The problem at this site is how to grip a surface that offers few large hydrophobic side chains. The target, a ferredoxin from Paenibacillus (possibly one domain of it), presents helices and loops rich in glutamate and other polar residues, and a binder must compensate for the water it strips from them. All structures and binding effects here are inferred by computation, not observed.

Target sequence: MTTEQMMTCIRECLECMKKCNQCYDACLQEEEVNPMTACIRLTRDCADVCVLAAQFMTRNSEHMKEACVLCADICTRCVEECRNHAYEHCQACAAACEACAKKCRAIAAA

Starting minibinder, 74 residues: NEIIKRIIQRILKRIARILERLRWRAQQRLRALERRHGHHGRHTPEGRRLQRIIARLSAMQRALARVMRAVKNA

The binder engages through helices 1 and 3. Each candidate is made from the template, the best design so far. Target residues are always identified as such; all others are the binder's.

The mutant Arg17Met+Arg23His+Met68Leu shows diminished predicted binding. In the template, Arg17 grazes target Glu30, Glu31 and Tyr87, while Arg23 and Met68 just reach target Asn84 and Ala86, respectively. The candidate cannot be placed reliably, so the cause is unclear, and the template stands.

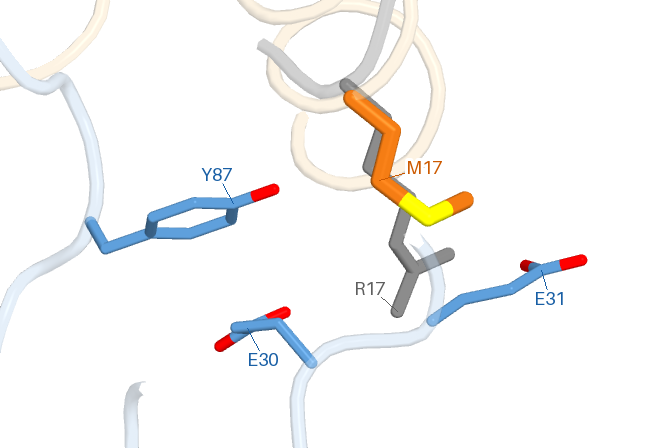
Arg17Met near target Glu30, Glu31 and Tyr87, with the old side chain gray, the new one orange and target residues blue. Dashes in these pictures mark polar contacts in a single prediction; some don't hold up in repeat predictions, and the text doesn't count them.

Arg17Leu+Arg21Asn+Lys72Arg appears, in the model, to impair binding and is dropped. Arg21 and Lys72 originally form salt bridges with target Glu32 and Glu88. Asparagine cannot replace the first charge, a plausible cost, but there is no trustworthy pose to check.

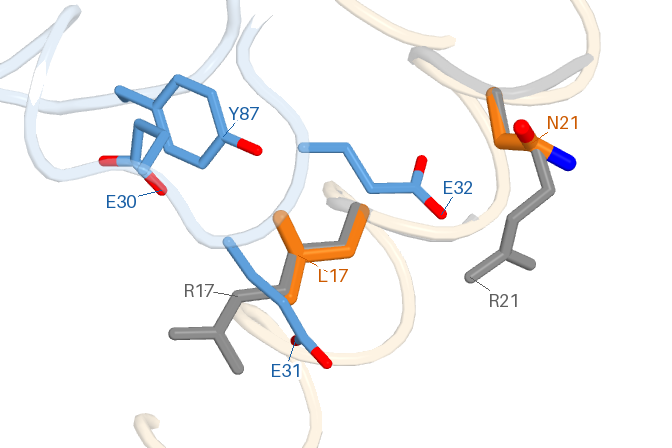
Arg17Leu and Arg21Asn laid onto the template's pose, near target Glu30, Glu31, Glu32 and Tyr87.

Against the template, Arg23Met+Trp24Gln+Arg62Trp is predicted to make a poorer binder and is set aside. Trp24 lies against target Asn34 and Pro35, hydrogen bonding to the former's backbone, and Arg62 bonds to target Asn84. Both anchors are replaced at once, and the uncertain placement prevents assigning blame.

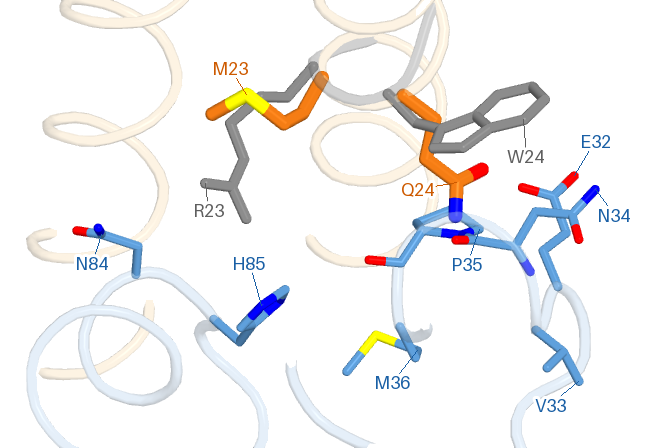
Trp24Gln and Arg23Met laid onto the template's pose, near target Asn34, Pro35 and Asn84.

With Arg17Thr+Gln61Ser+Ala63Leu applied, predicted binding is greatly enhanced, and this becomes the template. Thr17 only brushes target Glu31, Glu32 and Tyr87. Gln61 had packed against target Asn84 and bonded to its backbone, whereas Ser61 scarcely reaches it, and position 63 has no lasting contact either way. Shorter side chains may let the helices settle better, but the contacts neither explain the gain nor single out a substitution.

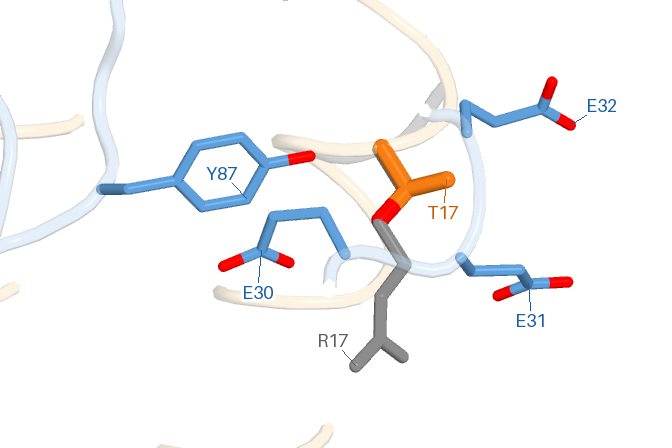
Arg17Thr beside target Glu30, Glu31, Glu32 and Tyr87.

The mutant Gln27Lys+Thr44Ser+Arg66Gln shows enhanced predicted binding and is carried forward. None of these positions, on helix 1, a loop and helix 3, touches the target consistently before or after, so direct contacts offer no explanation.

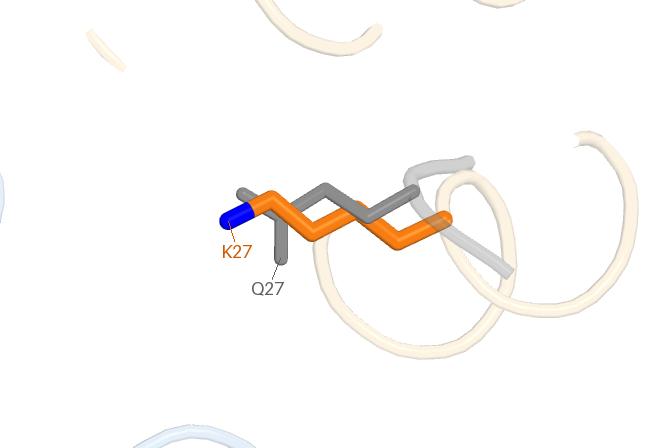
Gln27Lys, with no target residue close enough to draw.

Glu20Gln+Arg62Ile+Lys72Ile appears to weaken modelled binding and is not kept. Gln20 retains the hydrogen bond to target His85 and adds one to target Tyr87, while Arg23 and Lys27 pair with target Glu81. The isoleucines, however, give up Arg62's hydrogen bond to target Asn84 and Lys72's salt bridge to target Glu88. These losses on helix 3 may outweigh the gains.

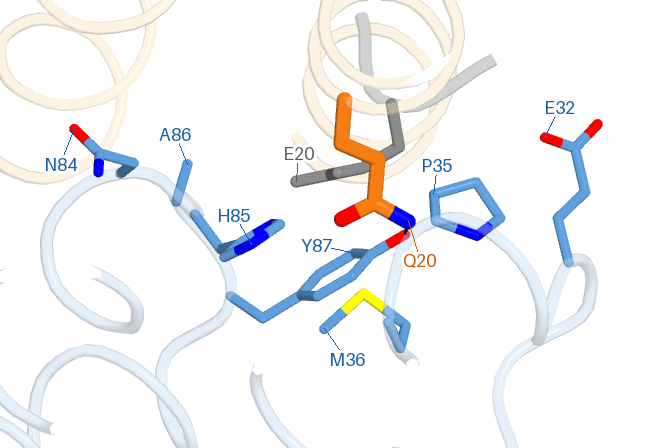
Glu20Gln among target Pro35, His85 and Tyr87.

Against the template, Glu20Asp is predicted to make a better binder and is adopted. The shorter acid still bonds to and rests against target His85 but no longer packs against target Pro35 and Tyr87. Meanwhile Lys27 pairs with target Glu81, Arg23 meets target Asn84, and Ser61 bonds to that residue's backbone. Since charge is unchanged, removing one methylene probably helps the neighbours seat.

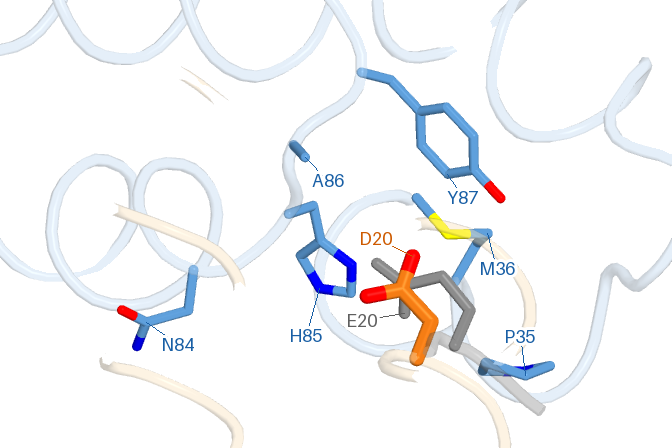
Glu20Asp among target Pro35, Asn84, His85 and Tyr87.

With Asp20Ser+Gln51Arg+Ala55Arg applied, binding is expected to be enhanced, and the template takes all three. Serine's small hydroxyl preserves the hydrogen bond to target His85, against which Ser61 now packs. Positions 51 and 55 have no stable partner before or after. The added net positive charge may suit this acidic surface, though no substitution is tested alone.

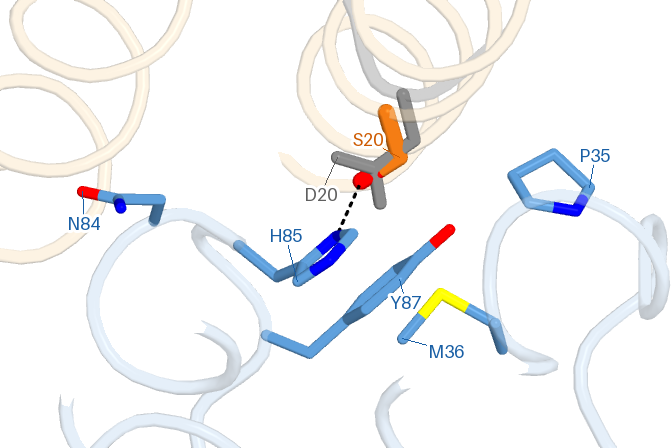
Asp20Ser near target Pro35, His85 and Tyr87.

The mutant Lys13Tyr+Ser20Asn+Trp24Ala shows sharply diminished predicted binding and is discarded. Tyr13 trades a salt bridge with target Glu30 for a hydrogen bond and packing, and Asn20 bonds to both target His85 and Tyr87. Ala24 still touches target Pro35 but loses target Asn34. Losing the broad indole and a charge pair plausibly costs more than the new bonds repay.

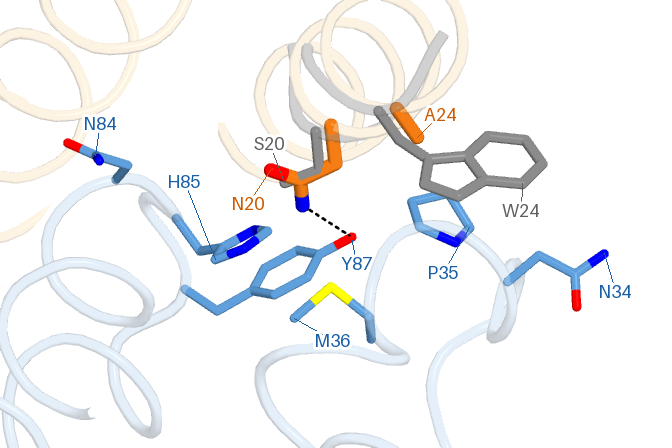
Ser20Asn and Trp24Ala near target Asn34, Pro35, His85 and Tyr87.

Arg21His+Ser61Glu+Met68Trp appears to impair modelled binding severely, leaving the template unchanged. There, Arg21 pairs with target Glu32, Ser61 fits against target Asn84 and His85, and Met68 covers target Ala86. Lost attraction or added bulk could be responsible, but no dependable pose emerges.

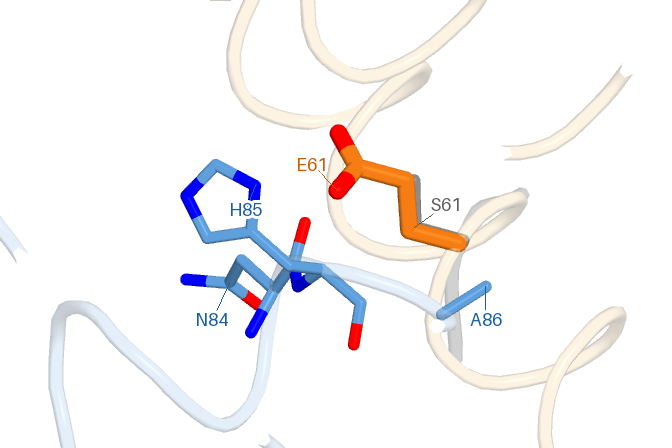
Ser61Glu laid onto the template's pose, near target Asn84, His85 and Ala86.

Against the template, Arg21Asp is predicted to make a poorer binder and is rejected. The salt bridge to target Glu32 disappears; Asp21 instead touches target Pro35, and Trp24 gains a bond to the backbone of target Asn34. That these fail to compensate suggests that positive charge matters at position 21.

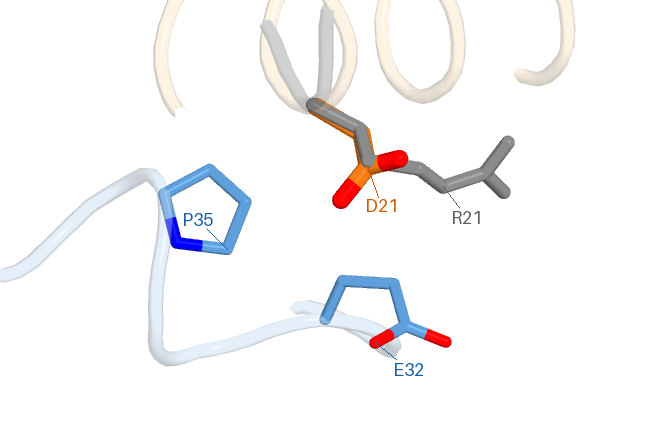
Arg21Asp beside target Glu32 and Pro35.

With Ser61Glu applied alone, predicted binding is greatly reduced, so serine stays. Glutamate still packs against target Asn84 and His85, but the backbone hydrogen bond moves from target Asn84 to target Ala86. Ser20 loses target His85, and Arg23 exchanges its salt bridge with target Glu81 for hydrogen bonds. A longer, negative side chain here seems to disturb the polar network across both helices.

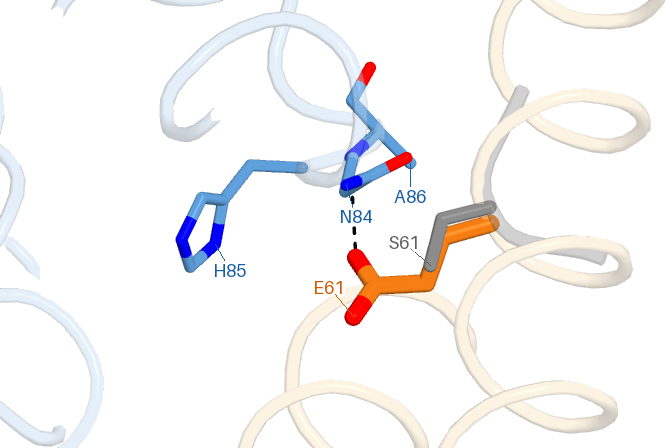
Ser61Glu beside target Asn84, His85 and Ala86.

The mutant Leu64Tyr+Ala65Ile+Lys72Gln shows much diminished predicted binding and goes no further. Positions 64, 65 and 68 all lose their packing against target Ala86, although Ile65 keeps target Gln91 and Ala16 now reaches target Ala86. Gln72 abandons target Glu88. Larger residues may spoil the fit around a small methyl group, but the lost salt bridge could matter as much.

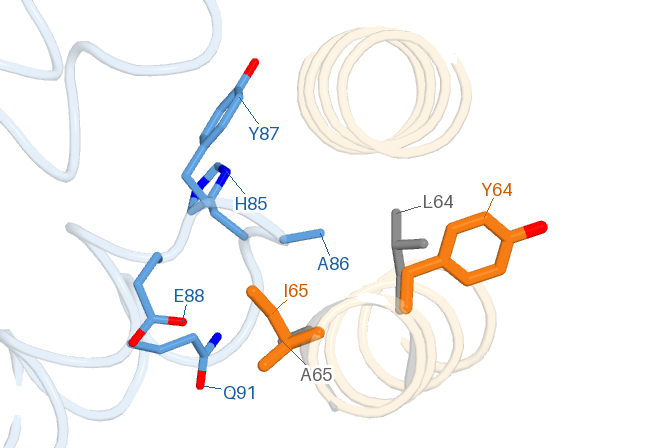
Ala65Ile and Leu64Tyr near target Ala86, Glu88 and Gln91.

Thr17Arg+Ser20Asp+Trp24Tyr appears to weaken computed binding and is not retained. Arg17 gains a salt bridge to target Glu31 but lacks threonine's hydrogen bond to target Tyr87. Asp20 and Tyr24 keep their predecessors' partners. Elsewhere, Lys13 and Arg23 lose their salt bridges to target Glu30 and Glu81, so the new charge pair may come at the expense of existing ones.

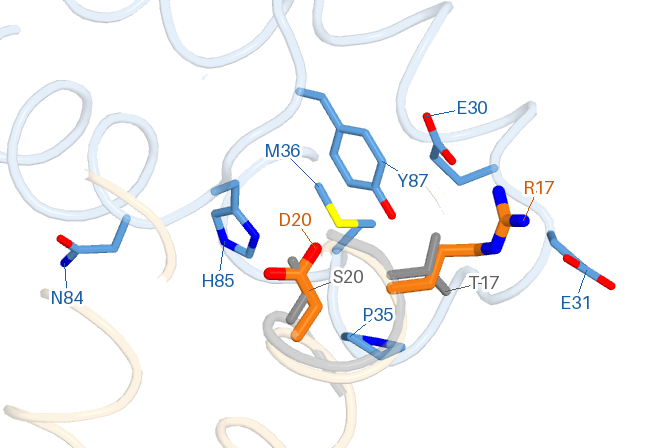
Ser20Asp and Thr17Arg near target Glu30, Glu31, His85 and Tyr87.

Against the template, Arg23Pro+Lys27Gly+Lys72Arg is predicted to make a far poorer binder and is dropped. Pro23 still touches target Asn84, but neither it nor Gly27 can pair with target Glu81. Proline and glycine also tend to destabilize helices. Arg72 preserves the salt bridge to target Glu88, making helix 1 the likelier source of trouble.

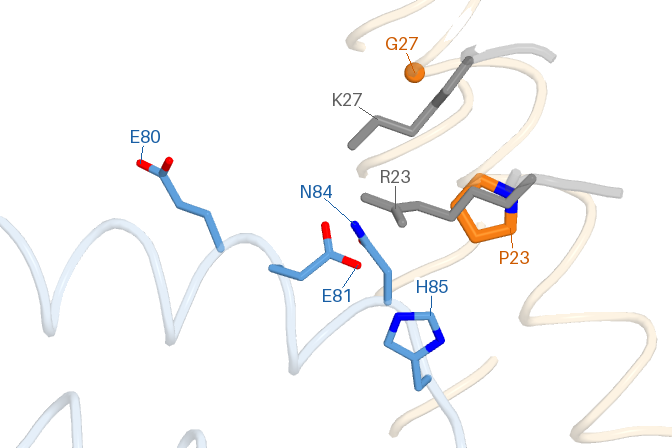
Arg23Pro and Lys27Gly near target Glu80, Glu81 and Asn84.

With Arg62Leu+Leu64Ile+Ala65Val applied, binding is expected to fall steeply, and the template is kept. Leu62 cannot make arginine's hydrogen bond to target Asn84. Ile64 and Val65 still meet target Ala86, yet Met68 loses it, and Lys72 no longer packs against target Glu88. The β-branched residues may shift helix 3, though their effect cannot be separated from that of Leu62.

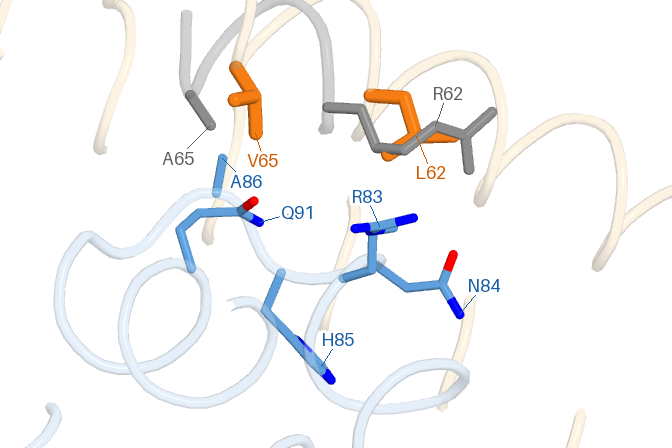
Ala65Val and Arg62Leu near target Arg83, Asn84, Ala86 and Gln91.

The best design overall is therefore Arg17Thr+Glu20Ser+Gln27Lys+Thr44Ser+Gln51Arg+Ala55Arg+Gln61Ser+Ala63Leu+Arg66Gln. It is predicted to bind far better than the starting design, with a confidently modelled interface.

Final sequence: NEIIKRIIQRILKRIATILSRLRWRAKQRLRALERRHGHHGRHSPEGRRLRRIIRRLSAMSRLLAQVMRAVKNA

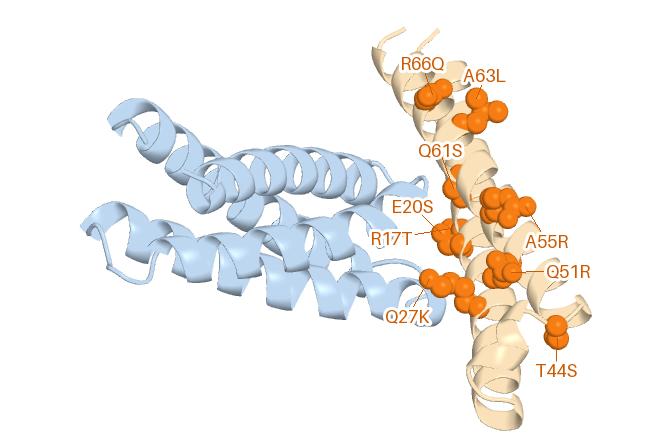
The final complex, with the target pale blue, the binder pale orange and side chains that differ from the start as orange spheres.

The predictions favor small polar residues at the centre of the interface and positive charges around it. Ser20 bonds to target His85, Ser61 to the backbone of target Asn84, and Thr17 to target Tyr87. Around them, Lys13 pairs with target Glu30, Arg21 with target Glu32, Arg23 and Lys27 with target Glu81, and Lys72 with target Glu88. Arg62 bonds to target Asn84 despite lying near target Arg83. Nonpolar contact comes from a broad aromatic, Trp24, over target Asn34 and Pro35, and from Leu64, Ala65 and Met68 around target Ala86.

The clearest things to avoid, each tested alone, are glutamate at 61, aspartate at 21 and the longer acid at 20. With less certainty, the combined substitutions argue against shrinking Trp24, adding bulk or β-branching at 64 and 65, placing helix breakers at 23 and 27, and neutralizing the basic residues that face the target.